# Mutating an antibody Fv against a helix-turn-helix regulator

The surface this antibody covers is mostly helical, with a short loop running through it and plenty of charged side chains. It belongs to a helix-turn-helix transcriptional regulator from Alphaproteobacteria. All structures and binding effects here are computed rather than measured.

Target sequence: MLGTELPEWRSRNRFTQDTLRMALGVKSRQTIITWEKSTEPLPRLVELALMTLERFPEERKVTTLATVHRTPIPASF

Starting Fv: VH: EVTLKESGPALVKPTQTLTLTCTFSGFSLSTDGIWAGWIRQPPGKALEWLANIYSKDKKDYNPSLKNRLTISKDTSKNQVVLTMTNMDPVDTATYYCARGGAEGFDVWGQGTMVTVSS VL: DIQMTQSPSSLSASVGDRVTITCLASEDVYGLLAWYQQKPGKAPKLLIYAADYLQSGVPSRFSGSGSGTDYTLTISSLQPEDFATYYCQQDYRPPYTFGGGTKVEIK

Modelled complex:
């Protein structure tokens, strides 16, 4: 999935930029905005996260299993 | 200003095919993250979702009506088209088109009343 | 199919009253629930999305809450323009079903 394809995926799955960044554990909506401008494929790690959110709707909310600081996903690929 | 307008016949005979067109004004159907849907409401009754179109290859249909519904879009005309086969008097309703996004159906047309009778 | 049960089906209230409308899903909809307002002869208008997000341009007296199967629309101080029929819709999976509606009438 190219970064520029993310708005359609996100909208179809009922994620705003803000609700998606929260579900992914990303601190800033700007990271999502930056991804959506990219003509490059999203990193494999990001694609797996999106597939997980699509298949497992309970993961749409931040879980208690995420009690440690997560390393931020890079804004650029 | 963003507006949607439904067009099509007001009267259809049983067994005929209904074709409804939704024309979008004030924005493009090519806009990222925007999709469209159709909802109907029988007189005095609740809303019933019919179909969504996200892209030419990505669509959702109400399963109870799947074999009767076809949704398509023509971005050059800024239009979405719904076709419903084998119309019956129980299909008498106001038919709405609506714009969708991550927030759901945020802009609706005014609706068009379709009466199905002999 | 996910069934959406609204209660009450109708209510009468006075201007200034706090009004609460409930929506019960037959299974978990994971907060993917919208509220719409419809006045006679008009199209529905989106009020609340994702259970508790207020749509742009909607007065702050409207709020949504809930999770799992149980959701609530609250009008904190009813105004004359709020007399309408209210619908919930689950937005989790097709068919994207609506509740039966709640008619709010002037007392």
């Amino acid at each position: 999935m190219l970064g520029t394809e993310l708005p359609e995926w996100r909208s179809r799955n009922r994620f705003t930029q803000d609700t998606l960044r929260m579900a992914l554990g990303v601190k800033s909506r700007q990271t999502i905005i930056t991804w959506e401008k990219s003509t490059e494929p999203l990193p494999r790690l990001v694609e797996l996260a999106l597939m997980t959110l699509e298949r497992f709707p309970e993961e749409r909310k931040v879980t208690t299993l995420a009690t440690v600081h997560r390393t931020p996903i890079p804004a650029s690929f | 200003e963003v507006t949607l307008k439904e067009s099509g016949p007001a009267l259809v005979k049983p067994t005929q095919t209904l074709t409804l067109t939704c024309t979008f004004s004030g924005f493009s159907l090519s806009t990222d993250g925007i999709w469209a849907g159709w909802i109907r409401q029988p007189p005095g009754k609740a809303l019933e979702w019919l179909a969504n179109i996200y892209s030419k290859d990505k669509k959702d249909y109400n399963p109870s009506l799947k074999n009767r519904l076809t949704i398509s879009k023509d971005t050059s005309k800024n239009q979405v088209v719904l076709t419903m086969t084998n119309m019956d008097p129980v299909d008498t309703a106001t038919y709405y088109c609506a714009r969708g996004g991550a927030e759901g159906f945020d802009v609706w047309g005014q609706g068009t009343m379709v009466t199905v009778s002999s | 199919d996910i069934q959406m049960t609204q209660s009450p089906s109708s209510l009468s209230a006075s201007v200034g009253d706090r009004v609460t409308i409930t929506c019960l899903a037959s299974e978990d909809v994971y907060g993917l629930l919208a509220w719409y307002q419809q006045k006679p002869g008009k199209a529905p208008k989106l009020l609340i999305y994702a259970a508790d997000y207020l749509q742009s341009g909607v007065p702050s007296r409207f709020s949504g809450s809930g999770s799992g199967t149980d959701y609530t629309l609250t009008i904190s101080s009813l105004q004359p323009e709020d007399f309408a029929t209210y619908y919930c819709q689950q937005d989790y999976r097709p068919p994207y079903t609506f509740g039966g509606g709640t008619k709010v009438e002037i007392k």

Antibody residues carry HC (heavy chain) or LC (light chain), and unprefixed residues belong to the target. Numbering is sequential along each chain.

In the starting model, the heavy chain covers Pro7, Ser11, Arg12 and the Arg14–Thr16 loop. The light chain forms a salt bridge to Arg14 and reaches Thr19, Pro57, Glu58 and Arg60. Each candidate is made from the current lead and compared with it.

## HC Gly33→Ile and HC Ala102→Glu

Bottom line on this pair: much poorer predicted binding. In the starting design, both positions hydrogen-bond to Ser11 through their backbones, and HC Ala102 in CDR-H3 rests against Phe15 and Thr16. Larger side chains may crowd this area, but the candidate has no reliable pose to check.

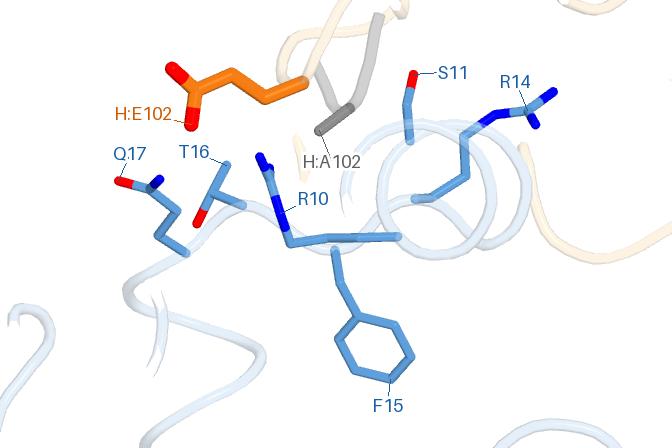
HC Ala102→Glu is overlaid on the earlier pose near Ser11, Phe15 and Thr16, with the old side chain gray, the new one orange and target residues blue. Each close-up shows one of several predicted models, with close polar atoms joined by dashes; the discussion ignores those that don't recur across predictions.

## LC Tyr30→Thr and LC Tyr49→Arg

Predicted affinity for this candidate drops sharply. LC Tyr30 in CDR-L1 lies against Pro57 and Glu58, while framework residue LC Tyr49 only grazes Thr16. Losing a ring against proline could be costly, although the mutant cannot be placed with confidence and either change may be responsible.

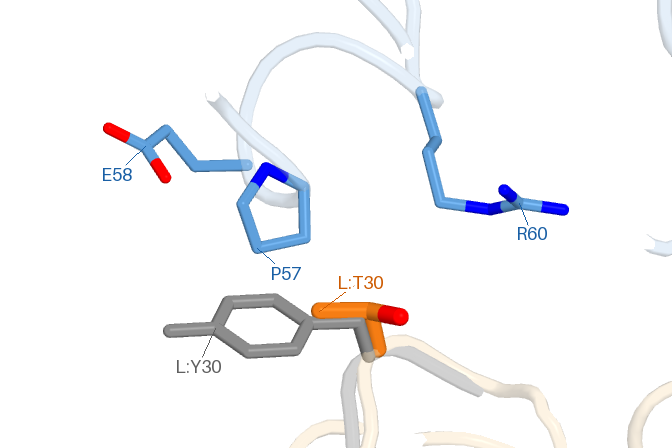
LC Tyr30→Thr is overlaid on the earlier pose beside Pro57, Glu58 and Arg60.

## HC Tyr54→Gln and HC Gly101→Tyr

Here CDR-H2 and CDR-H3 change together, and modelled binding is greatly diminished. HC Tyr54 leans on Arg12, and HC Gly101 just brushes Ser11 and Arg14. Glutamine lacks the broad aromatic face that suits arginine, but without a dependable pose that explanation is tentative.

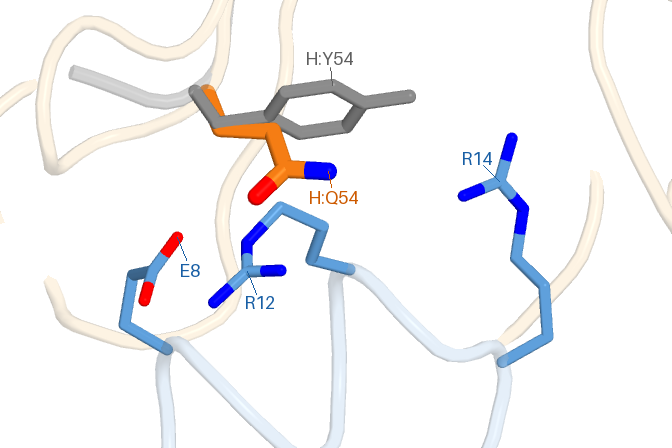
HC Tyr54→Gln is overlaid on the earlier pose near Glu8, Arg12 and Arg14.

## LC Tyr96→Glu

This variant is predicted to be strongly affinity-lowering. LC Tyr96 in CDR-L3 makes only glancing contact with Arg14, and glutamate offers a complementary charge, yet no convincing complex emerges. The old contact hardly explains the loss; perhaps the ring supports neighbouring antibody loops.

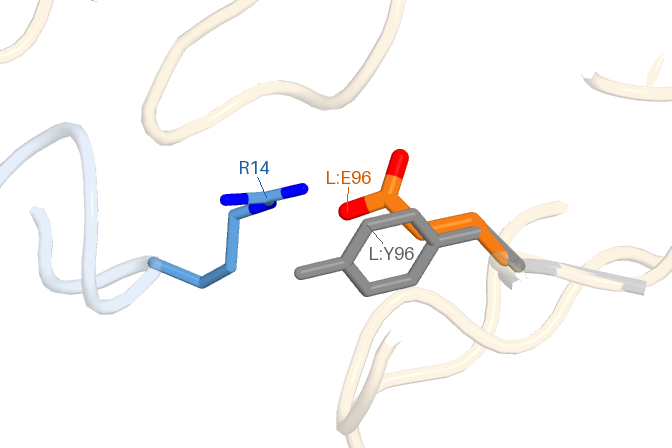
LC Tyr96→Glu is overlaid on the earlier pose beside Arg14.

## LC Tyr30→Trp and LC Leu32→Tyr

The bottom line on these CDR-L1 mutations is far weaker computed binding. In the current lead, LC Tyr30 covers Pro57 and Glu58 while LC Leu32 meets Arg60. Enlarging both may overfill the space, though the candidate's placement is too uncertain to show it.

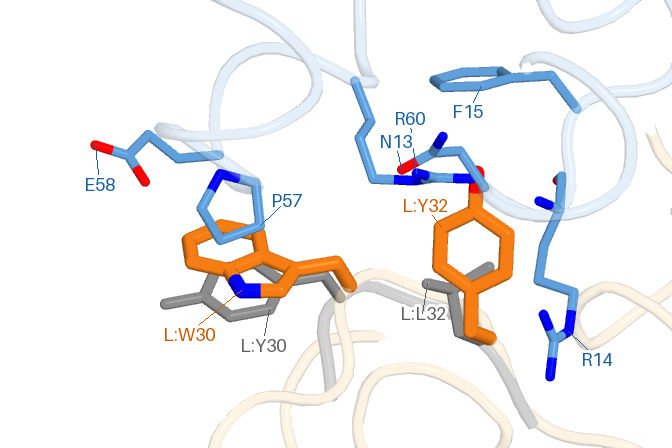
LC Tyr30→Trp and LC Leu32→Tyr are overlaid on the earlier pose near Arg14, Pro57, Glu58 and Arg60.

## HC Gly33→His

Predicted affinity for this variant goes up. The CDR-H1 glycine offers a backbone hydrogen bond to Ser11, whereas histidine instead sits against Pro7. Elsewhere, HC Lys56 reaches Glu8 and LC Tyr96 settles against Arg14 with a hydrogen bond, while HC Trp35 loses its bond to Ser11.

Covering proline's nonpolar ring plausibly helps, as may the surrounding adjustments. This candidate becomes the current lead.

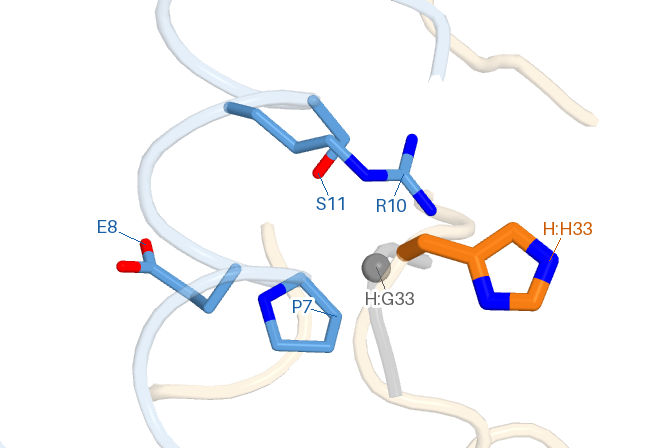
HC Gly33→His is shown with Pro7, Glu8, Arg10 and Ser11.

## HC His33→Phe and HC Ala102→Phe

Here both positions become phenylalanine, and expected binding is severely reduced. HC His33 covers Pro7, while HC Ala102 fits against Arg14, Phe15 and Thr16. A phenyl ring may be too large for the alanine's site, but there is no trustworthy pose and the effects cannot be separated.

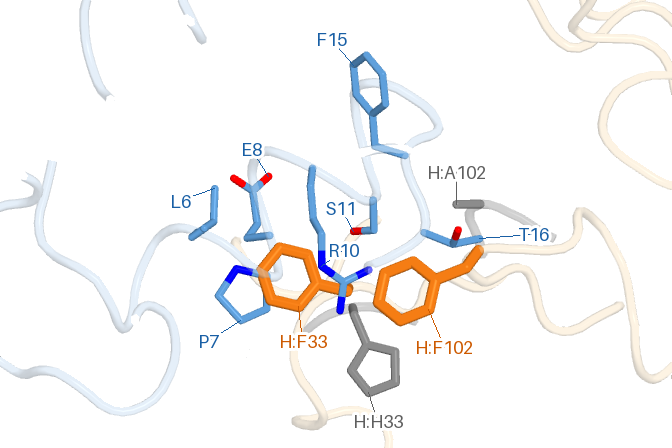
HC His33→Phe and HC Ala102→Phe are overlaid on the earlier pose near Pro7, Ser11, Phe15 and Thr16.

## HC Asp32→Asn and LC Tyr92→Thr

This variant comes out as affinity-enhancing in the prediction. HC Asn32 keeps the aspartate's Pro7 contact and adds a hydrogen bond to the Thr4 backbone. In CDR-L3, LC Thr92 gives up the tyrosine's contact with Pro57 and finds no steady partner. LC Tyr53 also gains a hydrogen bond to Asp18.

An amide can donate a hydrogen bond where a carboxylate cannot, which may contribute, but neither mutation is tested alone. Both carry forward.

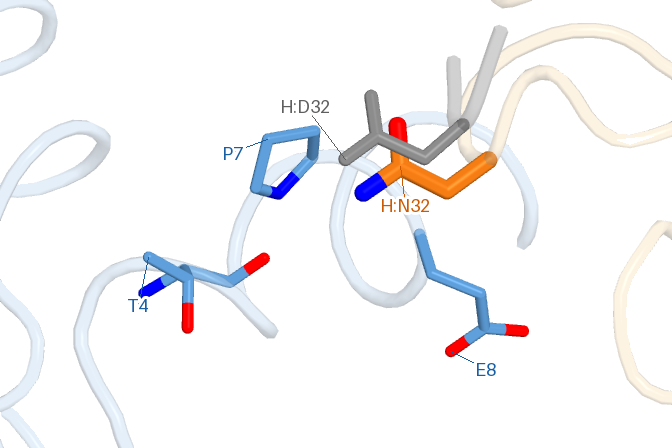
HC Asp32→Asn is shown with Thr4, Pro7 and Glu8.

## HC Trp35→Ile and LC Tyr96→Ser

Bottom line on these replacements: much worse predicted binding. Both aromatics press against Arg14 in the current lead, with HC Trp35 hydrogen-bonding to Ser11 again and LC Tyr96 to Arg14. The candidate yields no reliable pose, possibly because removing both rings dismantles the arginine's seat.

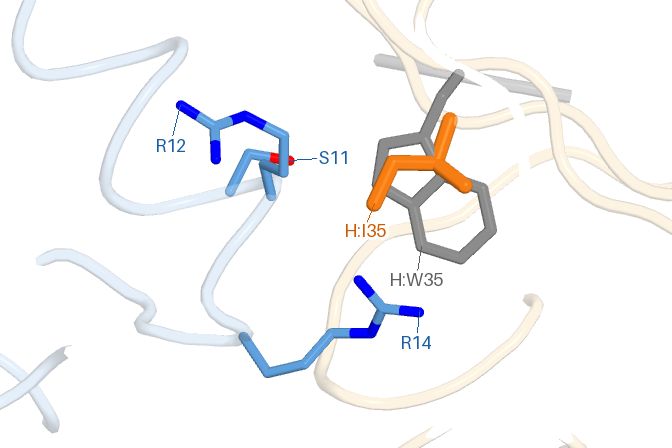
HC Trp35→Ile is overlaid on the earlier pose near Ser11, Arg12 and Arg14.

## HC Asn32→Tyr and LC Tyr30→Val

Computed affinity for this pair falls steeply. HC Tyr32 trades the Thr4 hydrogen bond and Pro7 contact for contact with Glu5 and Glu8. LC Val30 keeps Glu58 but exchanges Pro57 and Lys61 for Arg60.

HC Trp35 gains a bond to the Ser11 backbone, but HC Tyr54 and LC Tyr96 lose theirs to Arg14, and HC Lys56 leaves Glu8. Changes at the edges appear to disturb the centre.

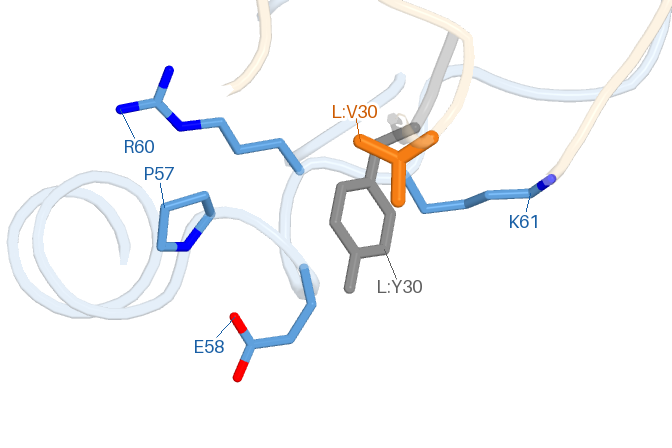
LC Tyr30→Val is shown near Pro57, Glu58, Arg60 and Lys61, with the old binder overlaid on the new pose.

## HC Ser55→Thr and LC Asp91→Glu

Here each side chain gains a carbon, and modelled binding is essentially unaffected. HC Thr55 turns a marginal contact with Glu8 into a firmer one. LC Glu91 loses the aspartate's salt bridge and only skims Arg14. The LC Tyr96 bond to Arg14 and the HC Glu103 contact with Thr16 also go. Gains may offset losses, and neither mutation is kept.

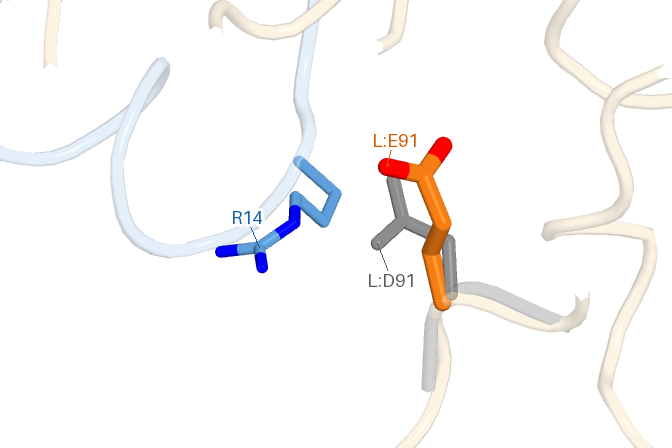
LC Asp91→Glu is shown beside Arg14.

## HC Ala102→Ser and HC Glu103→Gly

This CDR-H3 variant is computed to be strongly affinity-lowering. HC Ser102 retains Thr16 but loses the alanine's contacts with Arg14 and Phe15, and HC Gly103 gives up the glutamate's hold on Thr16. Added polarity, added flexibility or both could loosen the fit against the target loop.

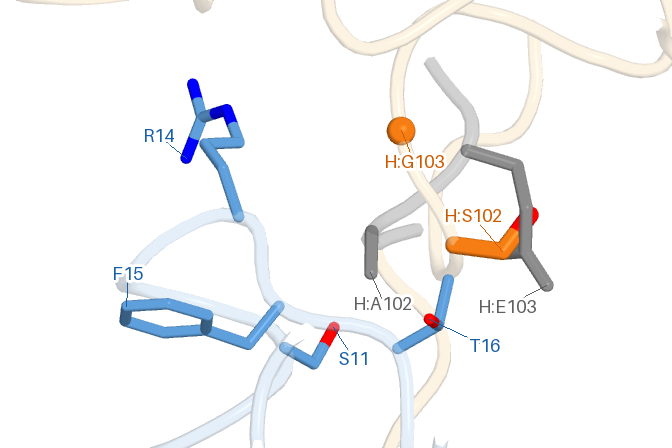
HC Ala102→Ser and HC Glu103→Gly are shown with Ser11, Arg14, Phe15 and Thr16.

## HC His33→Tyr and HC Gly101→Lys

The bottom line on this combination is improved predicted binding. HC Tyr33 preserves the histidine's Pro7 contact and backbone bond to Ser11, both present in the current lead. HC Lys101, like the glycine, only grazes Ser11.

Nearby, HC Asn32 picks up Glu8 and HC Ala102 regains its backbone bond to Ser11, while LC Tyr96 loses its bond to Arg14. The loops may seat better, but the mutated residues' own contacts do not explain the gain. Both mutations enter the current lead.

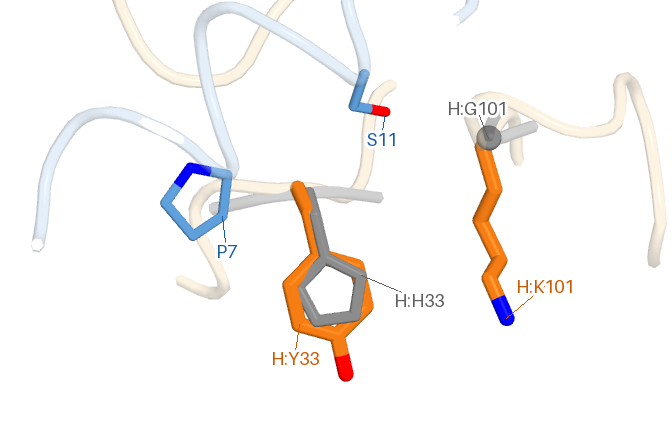
HC His33→Tyr and HC Gly101→Lys are shown with Pro7 and Ser11.

## HC Tyr54→His

Predicted affinity for this single mutant goes far down. The tyrosine lies against Arg12 and Arg14 and hydrogen-bonds to the latter, whereas histidine makes no lasting contact. The pose shifts, HC Asn32 loses Thr4 and Glu8, and HC Ala102 loses its Ser11 bond. Tyrosine's longer reach and hydroxyl probably help hold the antibody in register.

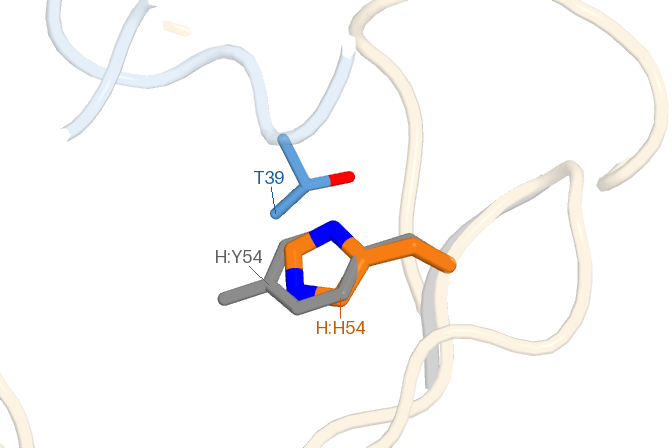
HC Tyr54→His is shown with Thr39, with the old binder overlaid on the new pose.

## HC Tyr33→Gly and HC Gly104→Asp

Here one glycine returns and another is replaced, and expected binding is greatly weakened. The first mutation removes the ring over Pro7. The second adds charge at a position with no steady target contact, where it might distort CDR-H3. No credible pose is available to distinguish these explanations.

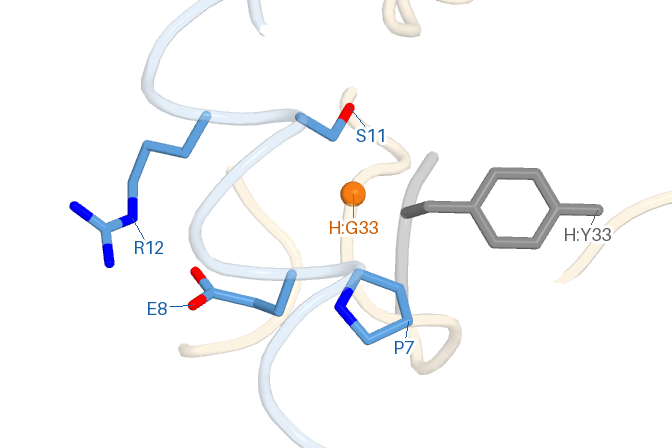
HC Tyr33→Gly is overlaid on the earlier pose near Pro7, Glu8, Ser11 and Arg12.

## LC Tyr30→Ile and LC Tyr96→Glu

The prediction marks this variant as strongly affinity-lowering. LC Ile30 keeps Pro57 but swaps Glu58 for Arg60, and LC Glu96 replaces the ring's contact with Arg14 with a salt bridge. HC Asn32 moves from Glu8 to Pro7, and HC Ala102 loses its Ser11 bond. Together with the earlier LC Tyr96→Glu candidate, this suggests that charge is a poor substitute for that ring.

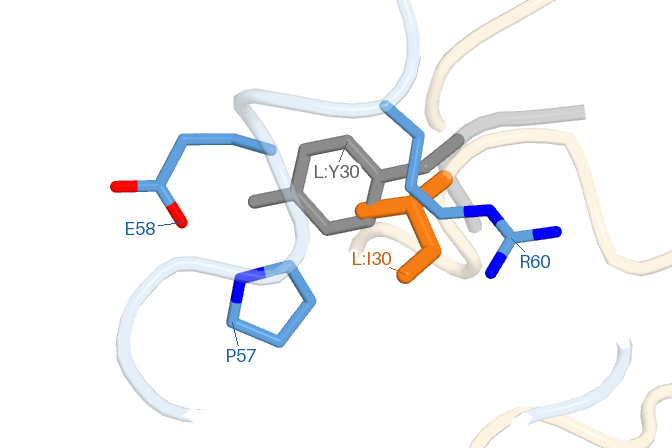
LC Tyr30→Ile is shown with Pro57, Glu58 and Arg60.

## HC Tyr33→Glu and LC Leu32→Gln

Bottom line on these polar replacements: poorer modelled binding. HC Glu33 keeps the Pro7 and Ser11 interactions and adds a salt bridge to Arg10. LC Gln32, however, only skims Asn13, Arg14 and Arg60, where leucine sits against both arginines. The HC Asn32 bond to Thr4, the LC Tyr53 bond to Asp18 and HC Tyr54's packing against Arg14 disappear too. The new charge pair apparently cannot cover these losses.

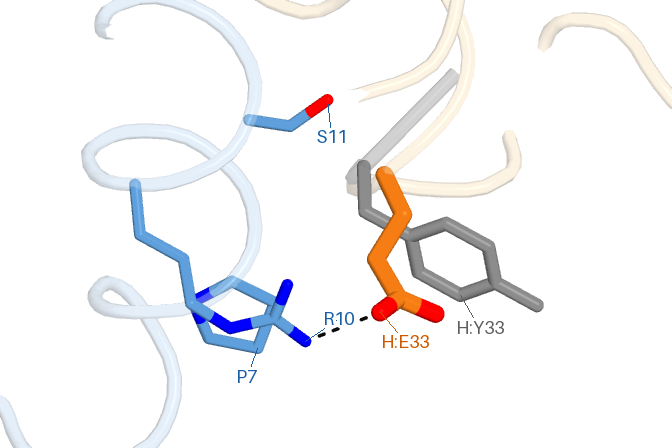
HC Tyr33→Glu is shown with Pro7, Arg10 and Ser11.

## The overall best: HC Asp32→Asn, HC Gly33→Tyr, HC Gly101→Lys and LC Tyr92→Thr

This design is predicted to bind far better than the start, and its interface is modelled with confidence.

Final Fv: VH: EVTLKESGPALVKPTQTLTLTCTFSGFSLSTNYIWAGWIRQPPGKALEWLANIYSKDKKDYNPSLKNRLTISKDTSKNQVVLTMTNMDPVDTATYYCARGKAEGFDVWGQGTMVTVSS VL: DIQMTQSPSSLSASVGDRVTITCLASEDVYGLLAWYQQKPGKAPKLLIYAADYLQSGVPSRFSGSGSGTDYTLTISSLQPEDFATYYCQQDTRPPYTFGGGTKVEIK

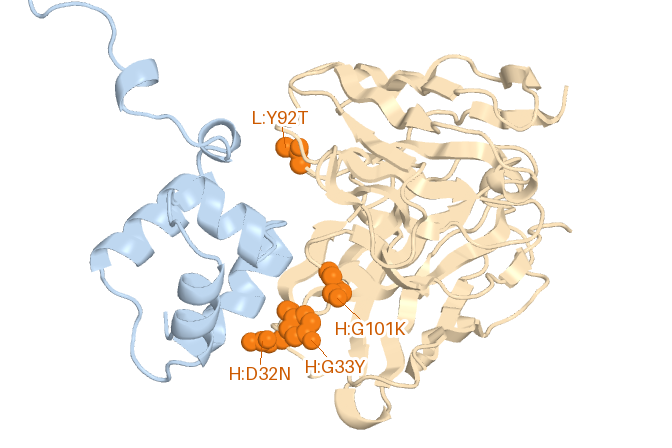
The final complex has the target in pale blue and the binder in pale orange, with side chains that differ from the start as orange spheres.

## What this target wants from a binder

The predictions favor aromatic packing around Arg14, supplied by HC Trp35, HC Tyr54 and LC Tyr96. The evidence is cleanest for the tyrosines, each of which is mutated alone. LC Asp91 adds a salt bridge, although one paired candidate loses it without a net penalty.

Along the Thr4–Ser11 helix, they favor histidine or tyrosine at HC position 33 to cover Pro7, with HC Asn32 bonding to the Thr4 backbone. Against the loop, they favor a small nonpolar HC Ala102 beside HC Glu103. Over Pro57–Arg60, they favor LC Tyr30 and LC Leu32. Apart from histidine, these preferences rest on paired mutations, and the individual value of HC Lys101 and LC Thr92 is unknown.

They disfavor stripping rings from around Arg14, adding bulk or polarity at HC position 102, and trading packing for charge. Although this surface is rich in arginine, both candidates that gain a salt bridge to one are predicted to bind more weakly.